The target is a magnesium transporter from an unclassified Novosphingobium, or possibly just one domain of it. The site was a set of helices and adjoining loops, and the binder was a nanobody (VHH).

Target sequence: MTLEEANQTLRSGDGDIRPIIDWLHDEDATVLLPLLLDAETRTSVLYILSELPARRIPAPLRAAIREMMPGLDGPERLWAEEVLSDFCE

Starting nanobody: EVQLVESGGGTVQPGGSLRLSCEVSGTDFSIWKVGWDRQAPGKQRELVATILDNGIKNYADSVKGRFAISRDKDKNTVYLEMNNLKPEDTAVYYCDVKSRDPDSGRSFKSWGQGTQVTVSS

Predicted complex (target, then binder):
């Protein structure tokens, strides 16, 4: 699977994300950064990341999510909180 | 408080079809994820299918191509259409939701009591 195929799935409005999750088992999830920064795909990316084990969420994605957190609400905020919830300080 | 009522379970022969329904009621307007889990006797509860508010879906590999999840927002109802049922699909099926409590701002998960699906000859 390629990033453009994932992009098309997430913009389809009814896509199945299981192939993307399976792809990320063998891929560095940092490849999703452009889709995380895109408002049209952000919610779905955050949900996908919330379905991954915490150890699979690379530092650049966690940093981007922390930086955008003050501006998130609704479902984007929910998924972002779940992605970050395994971090306790 | 959110309440979930599952229905549509029953006994069918292998290859048969069933449609499960989950009616969601309560005062919560921020339902972001609705899904179906199942638990067979002696096994762990497993995800079957989910649907997000934006229409994106997630299916377990074991049901892909046979089951279809859909949502009717006007009726606050989620459906699971199950086709080509196999004995391995025998389980209690639970509807669940993930949403945000508007008063506390905390997320919460709710689920119903389940509906039995039995696939046997």
């Amino acid at each position: 699977m390629t990033l453009e195929e994932a992009n098309q799935t997430l913009r389809s409005g009814d896509g199945d994300i299981r192939p993307i999750i399976d792809w990320l088992h063998d891929e560095d999830a940092t490849v999703l950064l452009p889709l995380l920064l895109d408002a049209e795909t952000r919610t779905s990316v955050l949900y996908i990341l919330s379905e991954l084990p915490a150890r699979r969420i690379p530092a650049p994605l966690r940093a981007a999510i922390r930086e955008m957190m003050p501006g998130l609400d609704g479902p984007e905020r929910l998924w972002a909180e779940e992605v970050l919830s395994d971090f306790c300080e | 408080e959110v309440q979930l009522v599952e229905s549509g379970g029953g006994t069918v022969q292998p290859g048969g079809s069933l449609r499960l329904s989950c009616e969601v009621s309560g005062t919560d307007f921020s339902i972001w994820k609705v899904g179906w889990d199942r638990q067979a006797p002696g096994k762990q509860r497993e995800l079957v299918a989910t649907i997000l508010d934006n229409g994106i879906k997630n299916y377990a590999d074991s049901v892909k191509g046979r089951f279809a999840i859909s949502r009717d927002k006007d009726k606050n109802t989620v459906y699971l259409e199950m086709n080509n049922l196999k004995p391995e699909d025998t389980a209690v099926y639970y509807c669940d939701v993930k949403s945000r409590d508007p008063d506390s701002g905390r997320s919460f998960k709710s689920w119903g009591q389940g509906t039995q699906v039995t696939v046997s000859s």

All structures and binding changes here came from computation, and none was checked by experiment. Numbering runs sequentially along each chain, without an antibody scheme.

At the start, the binder's CDR2 lay along target G15 to R18 and reached across to target S44 and Y47. CDR1 met target Y47, E51 and the patch from G74 to W79, while CDR3 touched that patch and the acidic residues beyond it. Each round edited the best design so far, which I call the reference.

## Round 1: S30G

With S30G present, the binder's predicted hold on the target stayed about the same. Neither serine nor glycine made a lasting target contact at this CDR1 position. A hydrogen bond from binder T50 to target Y47 disappeared without evident cost. The edit was not kept.

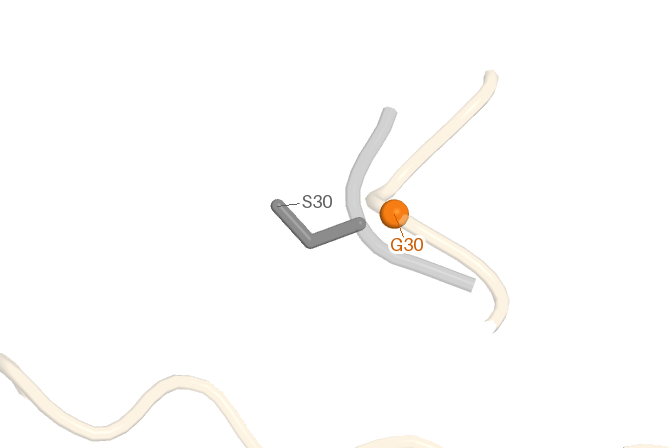
S30G, with no target residue near enough to draw; close-ups show the old side chain in gray, the new in orange and target residues in blue. Each close-up shows one of several predicted models, with close polar atoms joined by dashes; some don't hold up in repeat predictions, and the text doesn't count them.

## Round 2: S99G

Carrying S99G, the binder was predicted to interact more strongly than the reference, and the edit was carried forward. This CDR3 position had no persistent target contact before or after, so contacts don't explain the gain. Glycine may have let the loop adopt a more suitable backbone shape.

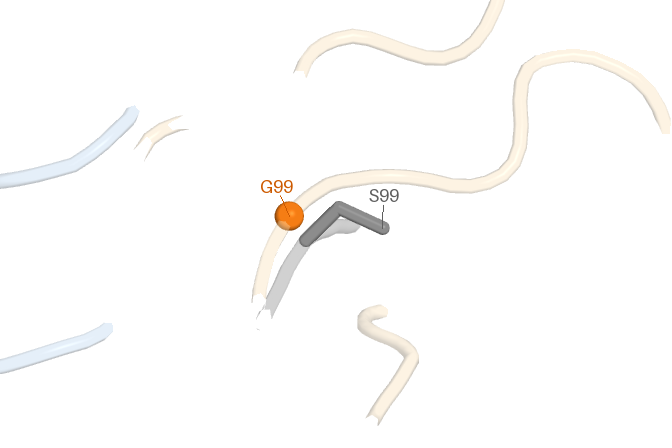
S99G, with no target residue close enough to show.

## Round 3: K98R

Set against the reference, K98R was about equal in computed binding. In CDR3, lysine had rested against target E82 and formed a salt bridge with it. Arginine kept the bridge and leaned on target L78 instead. The two long, positive side chains seemed interchangeable, and lysine stayed.

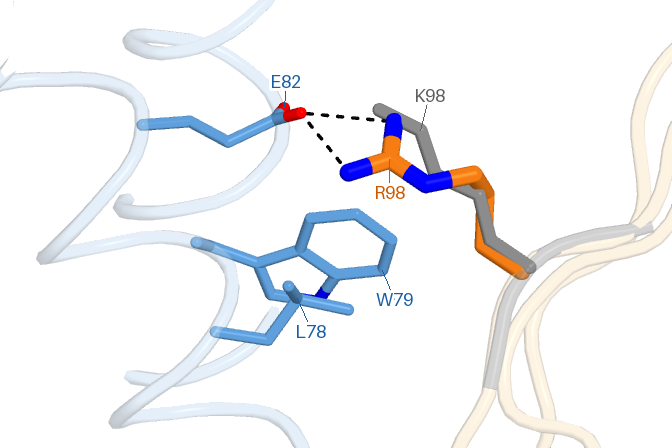
K98R with target L78, W79 and E82.

## Round 4: S104T

The S104T variant's modelled grip was no tighter or looser than before. Neither residue engaged the target consistently from this part of CDR3, so threonine's extra methyl group presumably had nothing to rest on. The reference was unchanged.

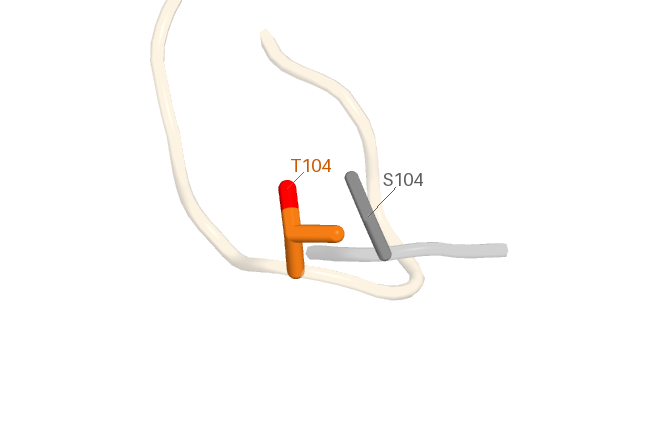
S104T, with no target residue within drawing range.

## Round 5: G55W and Y59I

For G55W with Y59I, the prediction was that binding fell sharply. In CDR2, G55 had grazed target G13 and D14, while Y59 lay against target D16 and made backbone hydrogen bonds to D16 and R18. The variant could not be placed reliably, so its contacts are unknown. Tryptophan may have crowded the target loop, but the loss can't be assigned to either edit alone. Both were dropped.

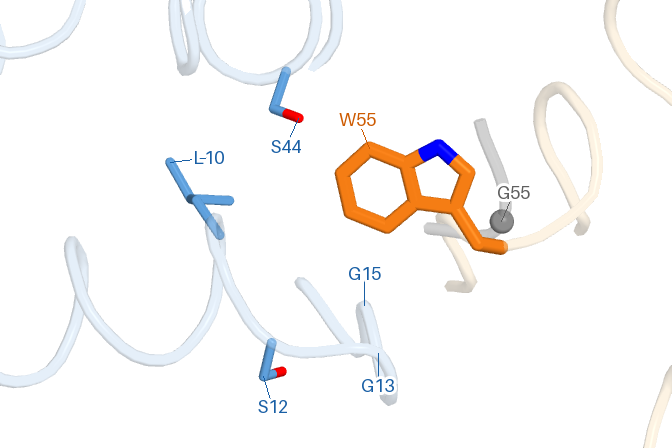
G55W with target L10, S12, G13, G15 and S44.

## Round 6: I56T

With I56T in place, the predicted hold loosened greatly. Isoleucine had nestled among target L10, G15 and I17, and the threonine variant had no dependable bound structure. A smaller, polar side chain probably covered this greasy patch poorly. Isoleucine stayed.

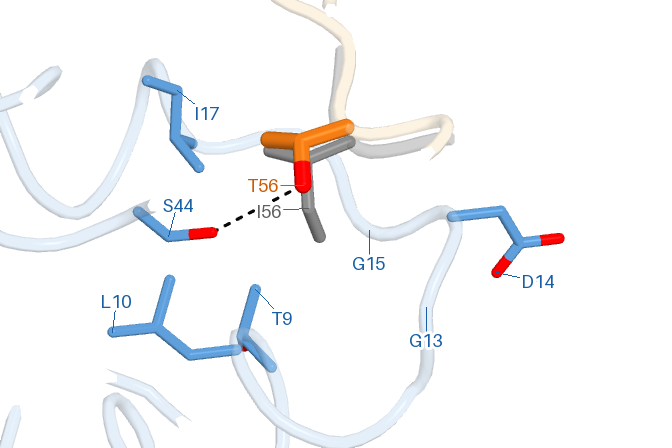
I56T with target T9, L10, G13, D14, G15, I17 and S44.

## Round 7: I56W

Carrying I56W, the binder had a far weaker computed interaction than the reference, and the edit was discarded. Again, no trustworthy pose emerged. Tryptophan is hydrophobic but much larger than isoleucine, which suggests that the space beside target L10, G15 and I17 had a size limit.

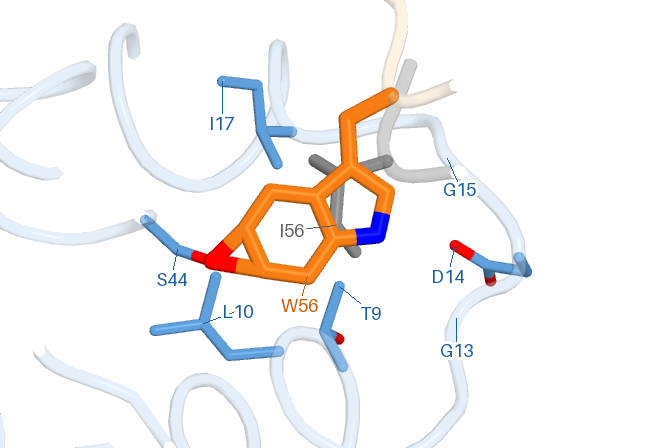
I56W with nearby target residues, including L10, G15 and I17.

## Round 8: L52N

Compared with the reference, L52N was far inferior in predicted binding and was rejected. This CDR2 leucine had pressed against target Y47, whereas the variant's placement was too uncertain to read contacts from. A polar amide was likely a poor substitute for hydrocarbon next to an aromatic ring.

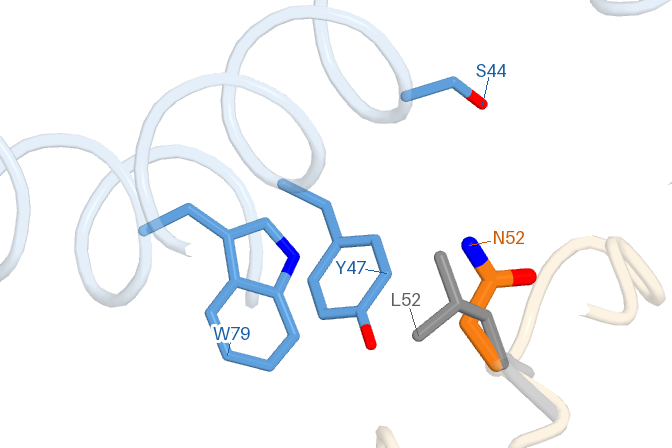
L52N laid onto the earlier design's pose, with target S44, Y47 and W79.

## Round 9: K33I

The K33I variant's modelled grip was looser than before. In CDR1, lysine had lain against target Y47 and W79 and formed a salt bridge with target E51. Isoleucine kept both aromatic contacts but lost the bridge. The missing charge may have mattered, as may the swap of a flexible chain for a branched one. Lysine was retained.

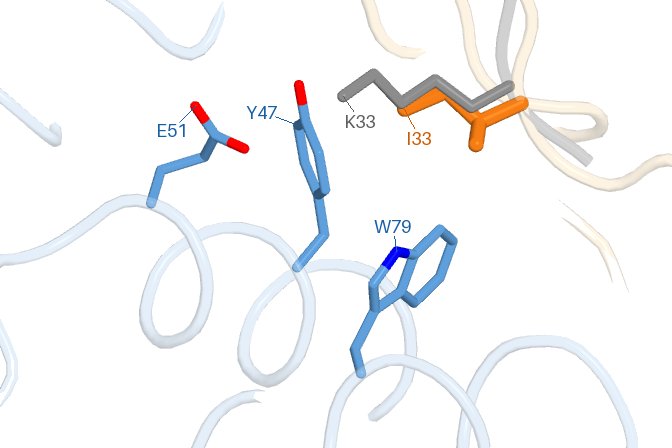
K33I with target Y47, E51 and W79.

## Round 10: K98H

The computed call for K98H was that binding stayed flat, so the reference stood. Histidine gave up lysine's packing and salt bridge with target E82 and touched target L78 instead. The bridge from binder K33 to target E51 also vanished. Either those charge pairs were worth little or the new packing made up for them.

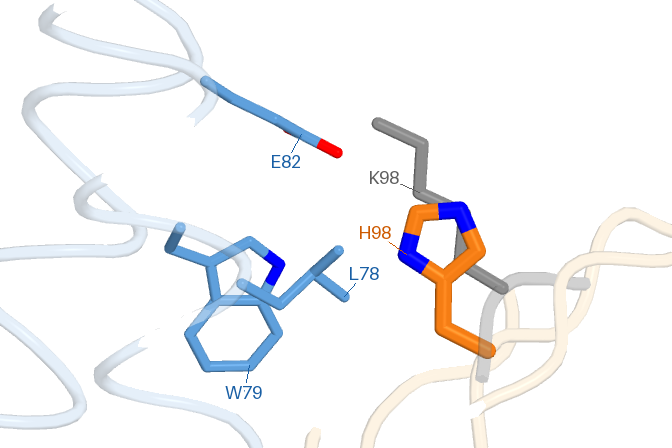
K98H with target L78, W79 and E82.

## Round 11: G55D

Once G55D was present, the binder's hold was predicted to loosen. Like glycine, aspartate only brushed target G13 and D14. It may have been repelled by the acidic D14, or strained a turn that suited glycine's backbone freedom. Glycine stayed.

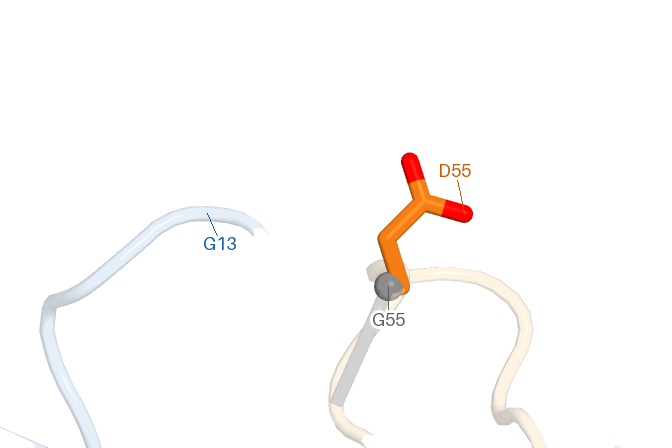
G55D beside target G13.

## Round 12: N54G

With N54G, the binder formed a weaker modelled interaction than the reference. Asparagine's hydrogen bond to target S44 gave way to a glancing contact with target G13. Elsewhere, binder K57 gained a hydrogen bond to the backbone of target D14, and binder K33 lost its bridge to target E51. Losing the S44 bond is a plausible cause, and the edit was dropped.

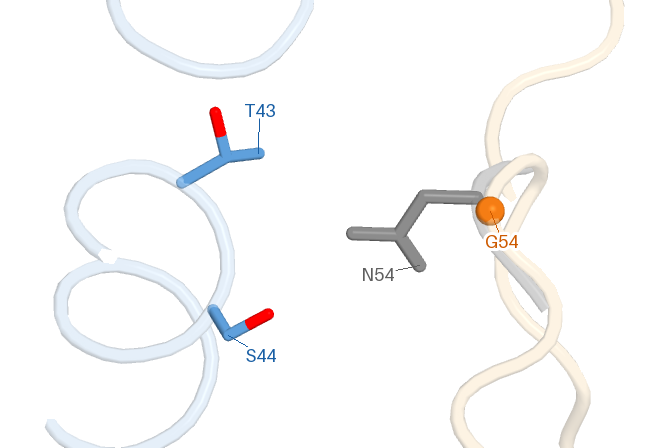
N54G with target T43 and S44.

## Round 13: N58L and K98M

Set against the reference, the variant with N58L and K98M was superior in predicted binding, and both edits were carried forward. In CDR2, N58 had touched target I17 and hydrogen-bonded to target R18. Leucine fitted more broadly, against target I17, R18, I21, Y47 and E51. In CDR3, methionine traded lysine's contacts with target E82 for packing against target L78.

The polar contacts shifted too. Binder K57 gained a hydrogen bond to the backbone of target D14, and binder D61 and R100 formed salt bridges with target R18 and D73, respectively. Binder K33 lost its bridge to target E51, while target D16 lost its bridge to binder K64 and its backbone hydrogen bond with binder Y59. Burying more nonpolar surface probably helped, though neither edit was tested alone.

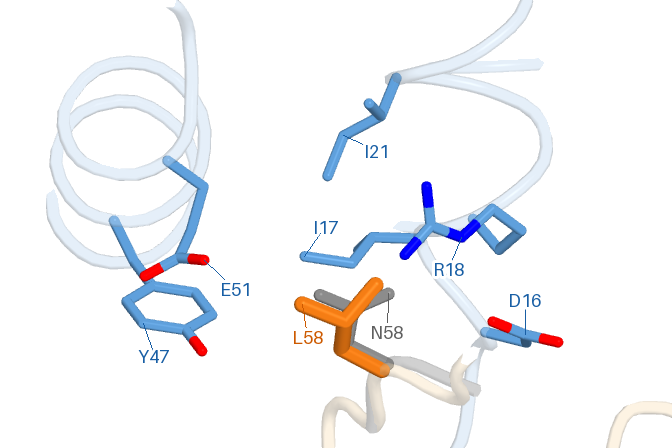
N58L with target D16, I17, R18, I21, Y47 and E51.

## Round 14: W32Y

The W32Y variant's expected grip was much the same as before. Tyrosine preserved this CDR1 tryptophan's contacts with target G74, P75 and L78 and added target W79, while binder S107 came to rest on L78. Either ring seemed able to cover the patch, and the extra contacts brought no clear benefit. Tryptophan remained.

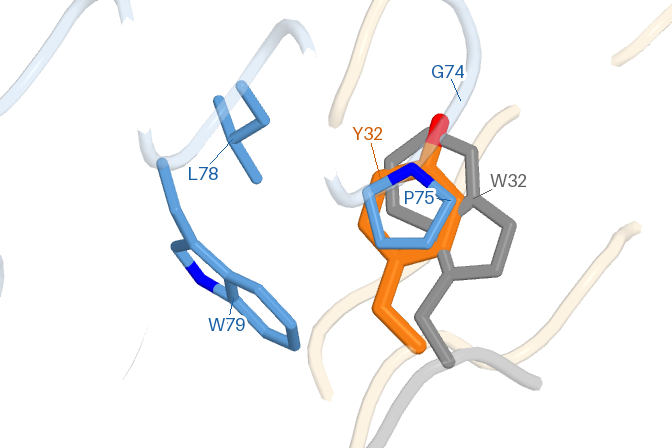
W32Y with target G74, P75, L78 and W79.

## Round 15: M98L

For M98L, predicted binding was up, and the variant became the reference. Methionine had contacted target L78, whereas leucine reached both L78 and W79. Its branched, less flexible side chain probably fitted that hydrophobic surface more snugly. Since lysine, arginine and histidine had performed alike here, shape looked more useful than positive charge.

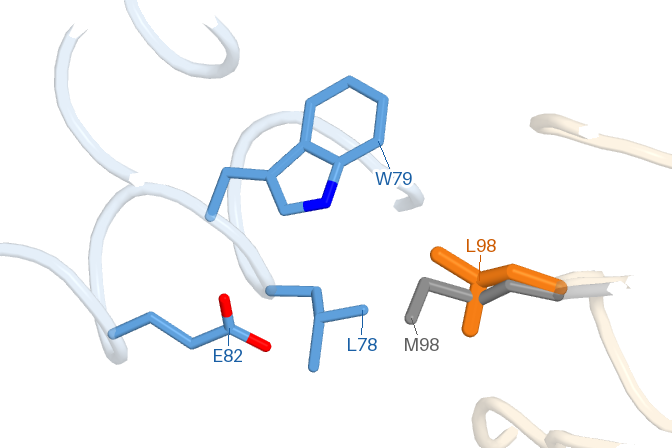
M98L with target L78, W79 and E82.

## Round 16: R100N

With R100N present, the computed hold was essentially unchanged. Arginine had formed a salt bridge from CDR3 to target D73, and the shorter, neutral asparagine found no regular partner. The bridge apparently added little, as is common when water competes for the charges. The edit was not adopted.

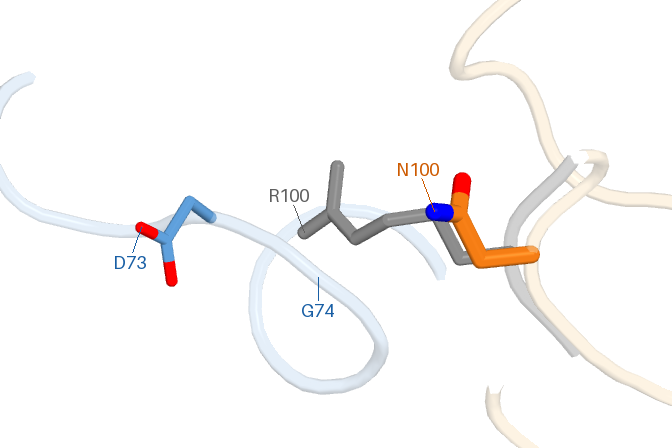
R100N with target D73 and G74.

## Round 17: I56L

Carrying I56L, the binder was predicted to interact more weakly than the reference, so isoleucine stayed. Both isomers touched target L10, G15 and I17, and the contacts alone don't account for the loss. Taken with the threonine and tryptophan results, it suggests that this spot favored isoleucine's branching as well as its size and nonpolar character.

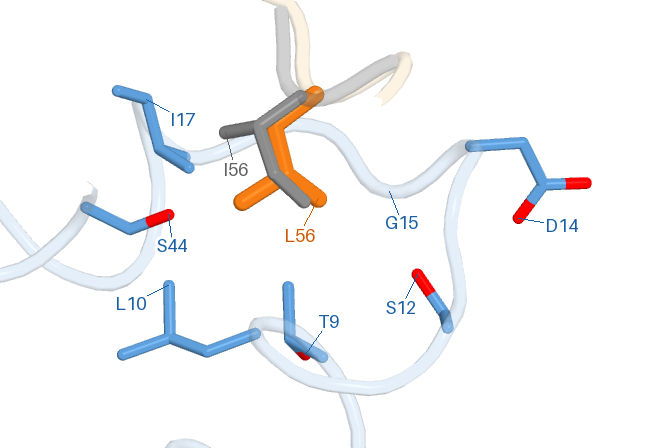
I56L with surrounding target residues, including L10, G15 and I17.

## Round 18: G55E

Against the reference, G55E was far inferior in modelled binding and was discarded. Glycine and glutamate both just skimmed target G13, D14 and G15, so no change of partners explained the drop. As with aspartate, repulsion from D14 or the cost of adding a side chain to a tight turn could have been responsible.

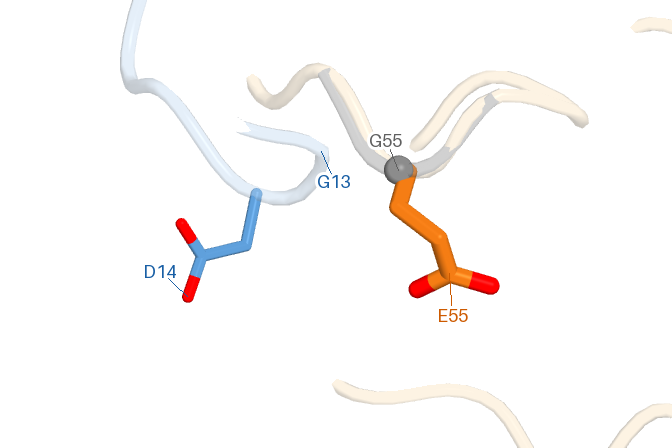
G55E with target G13 and D14.

## Round 19: L52F and Y59W

With L52F and Y59W together, the predicted grip was far looser than before, and neither was kept. Binder L52 had contacted target Y47 and W79, while phenylalanine met target I17 and Y47. At binder position 59, tryptophan preserved the backbone hydrogen bond to target R18 but lost tyrosine's packing against target D16.

Binder W32 also left target G74 and L78 for T43 and E76, binder K33 came off target Y47, and binder L98 picked up target P75. The larger rings may have pushed the nanobody out of its seating, but their separate effects are unknown.

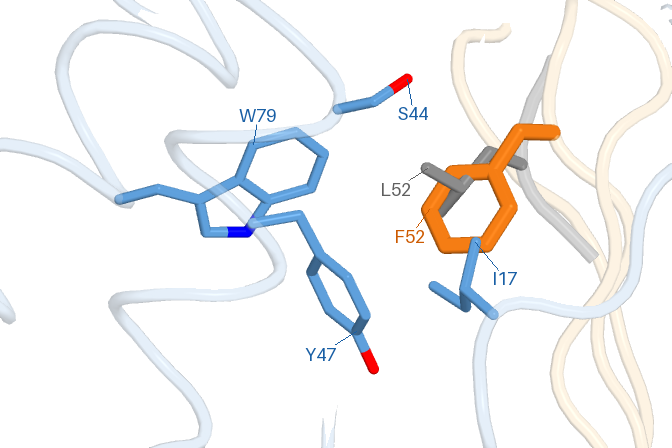
L52F with target I17, S44, Y47 and W79.

## The resulting design and what the target wants

The best design came from round 15 and carried N58L, K98L (by way of methionine) and S99G. It was predicted to bind far better than the starting nanobody, and its interface was modelled with confidence.

Final sequence: EVQLVESGGGTVQPGGSLRLSCEVSGTDFSIWKVGWDRQAPGKQRELVATILDNGIKLYADSVKGRFAISRDKDKNTVYLEMNNLKPEDTAVYYCDVLGRDPDSGRSFKSWGQGTQVTVSS

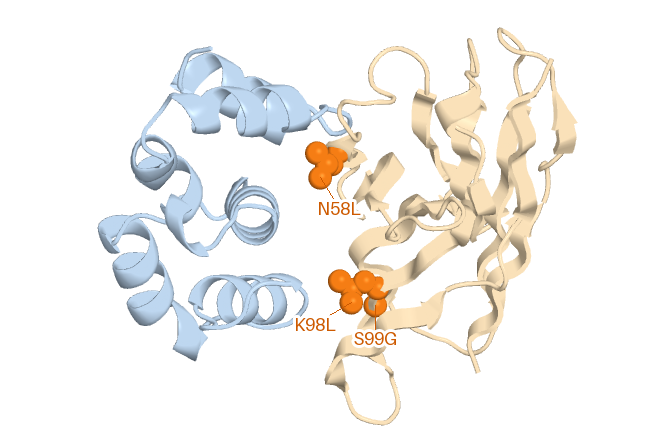
The whole final complex, with the target in pale blue, the binder in pale orange and side chains that differ from the start as orange spheres.

The predictions favored a closely fitted hydrophobic interface centered on CDR2. That meant isoleucine at binder position 56 against target L10, G15 and I17, and leucines at binder 52 against target Y47 and W79 and at binder 98 against target L78 and W79. Leucine at binder 58 spanned target I17, I21 and Y47, although its benefit was seen only in a paired edit. Either tryptophan or tyrosine served at binder 32.

Around that core, the predictions favored keeping binder N54 for its hydrogen bond to target S44, lysine over isoleucine at 33, and glycine at 55 and 99. Backbone hydrogen bonds from binder K57 and Y59 aligned CDR2 with target G15, I17 and R18, whereas the CDR3 salt bridges looked dispensable.

The changes to avoid, going by the predictions, were polar replacements at binder 52 or 56, a larger or differently branched residue at 56, and acidic side chains at 55. Bulky aromatics at 52 or 55 and replacements of Y59 also deserve caution, though they were tried only in pairs.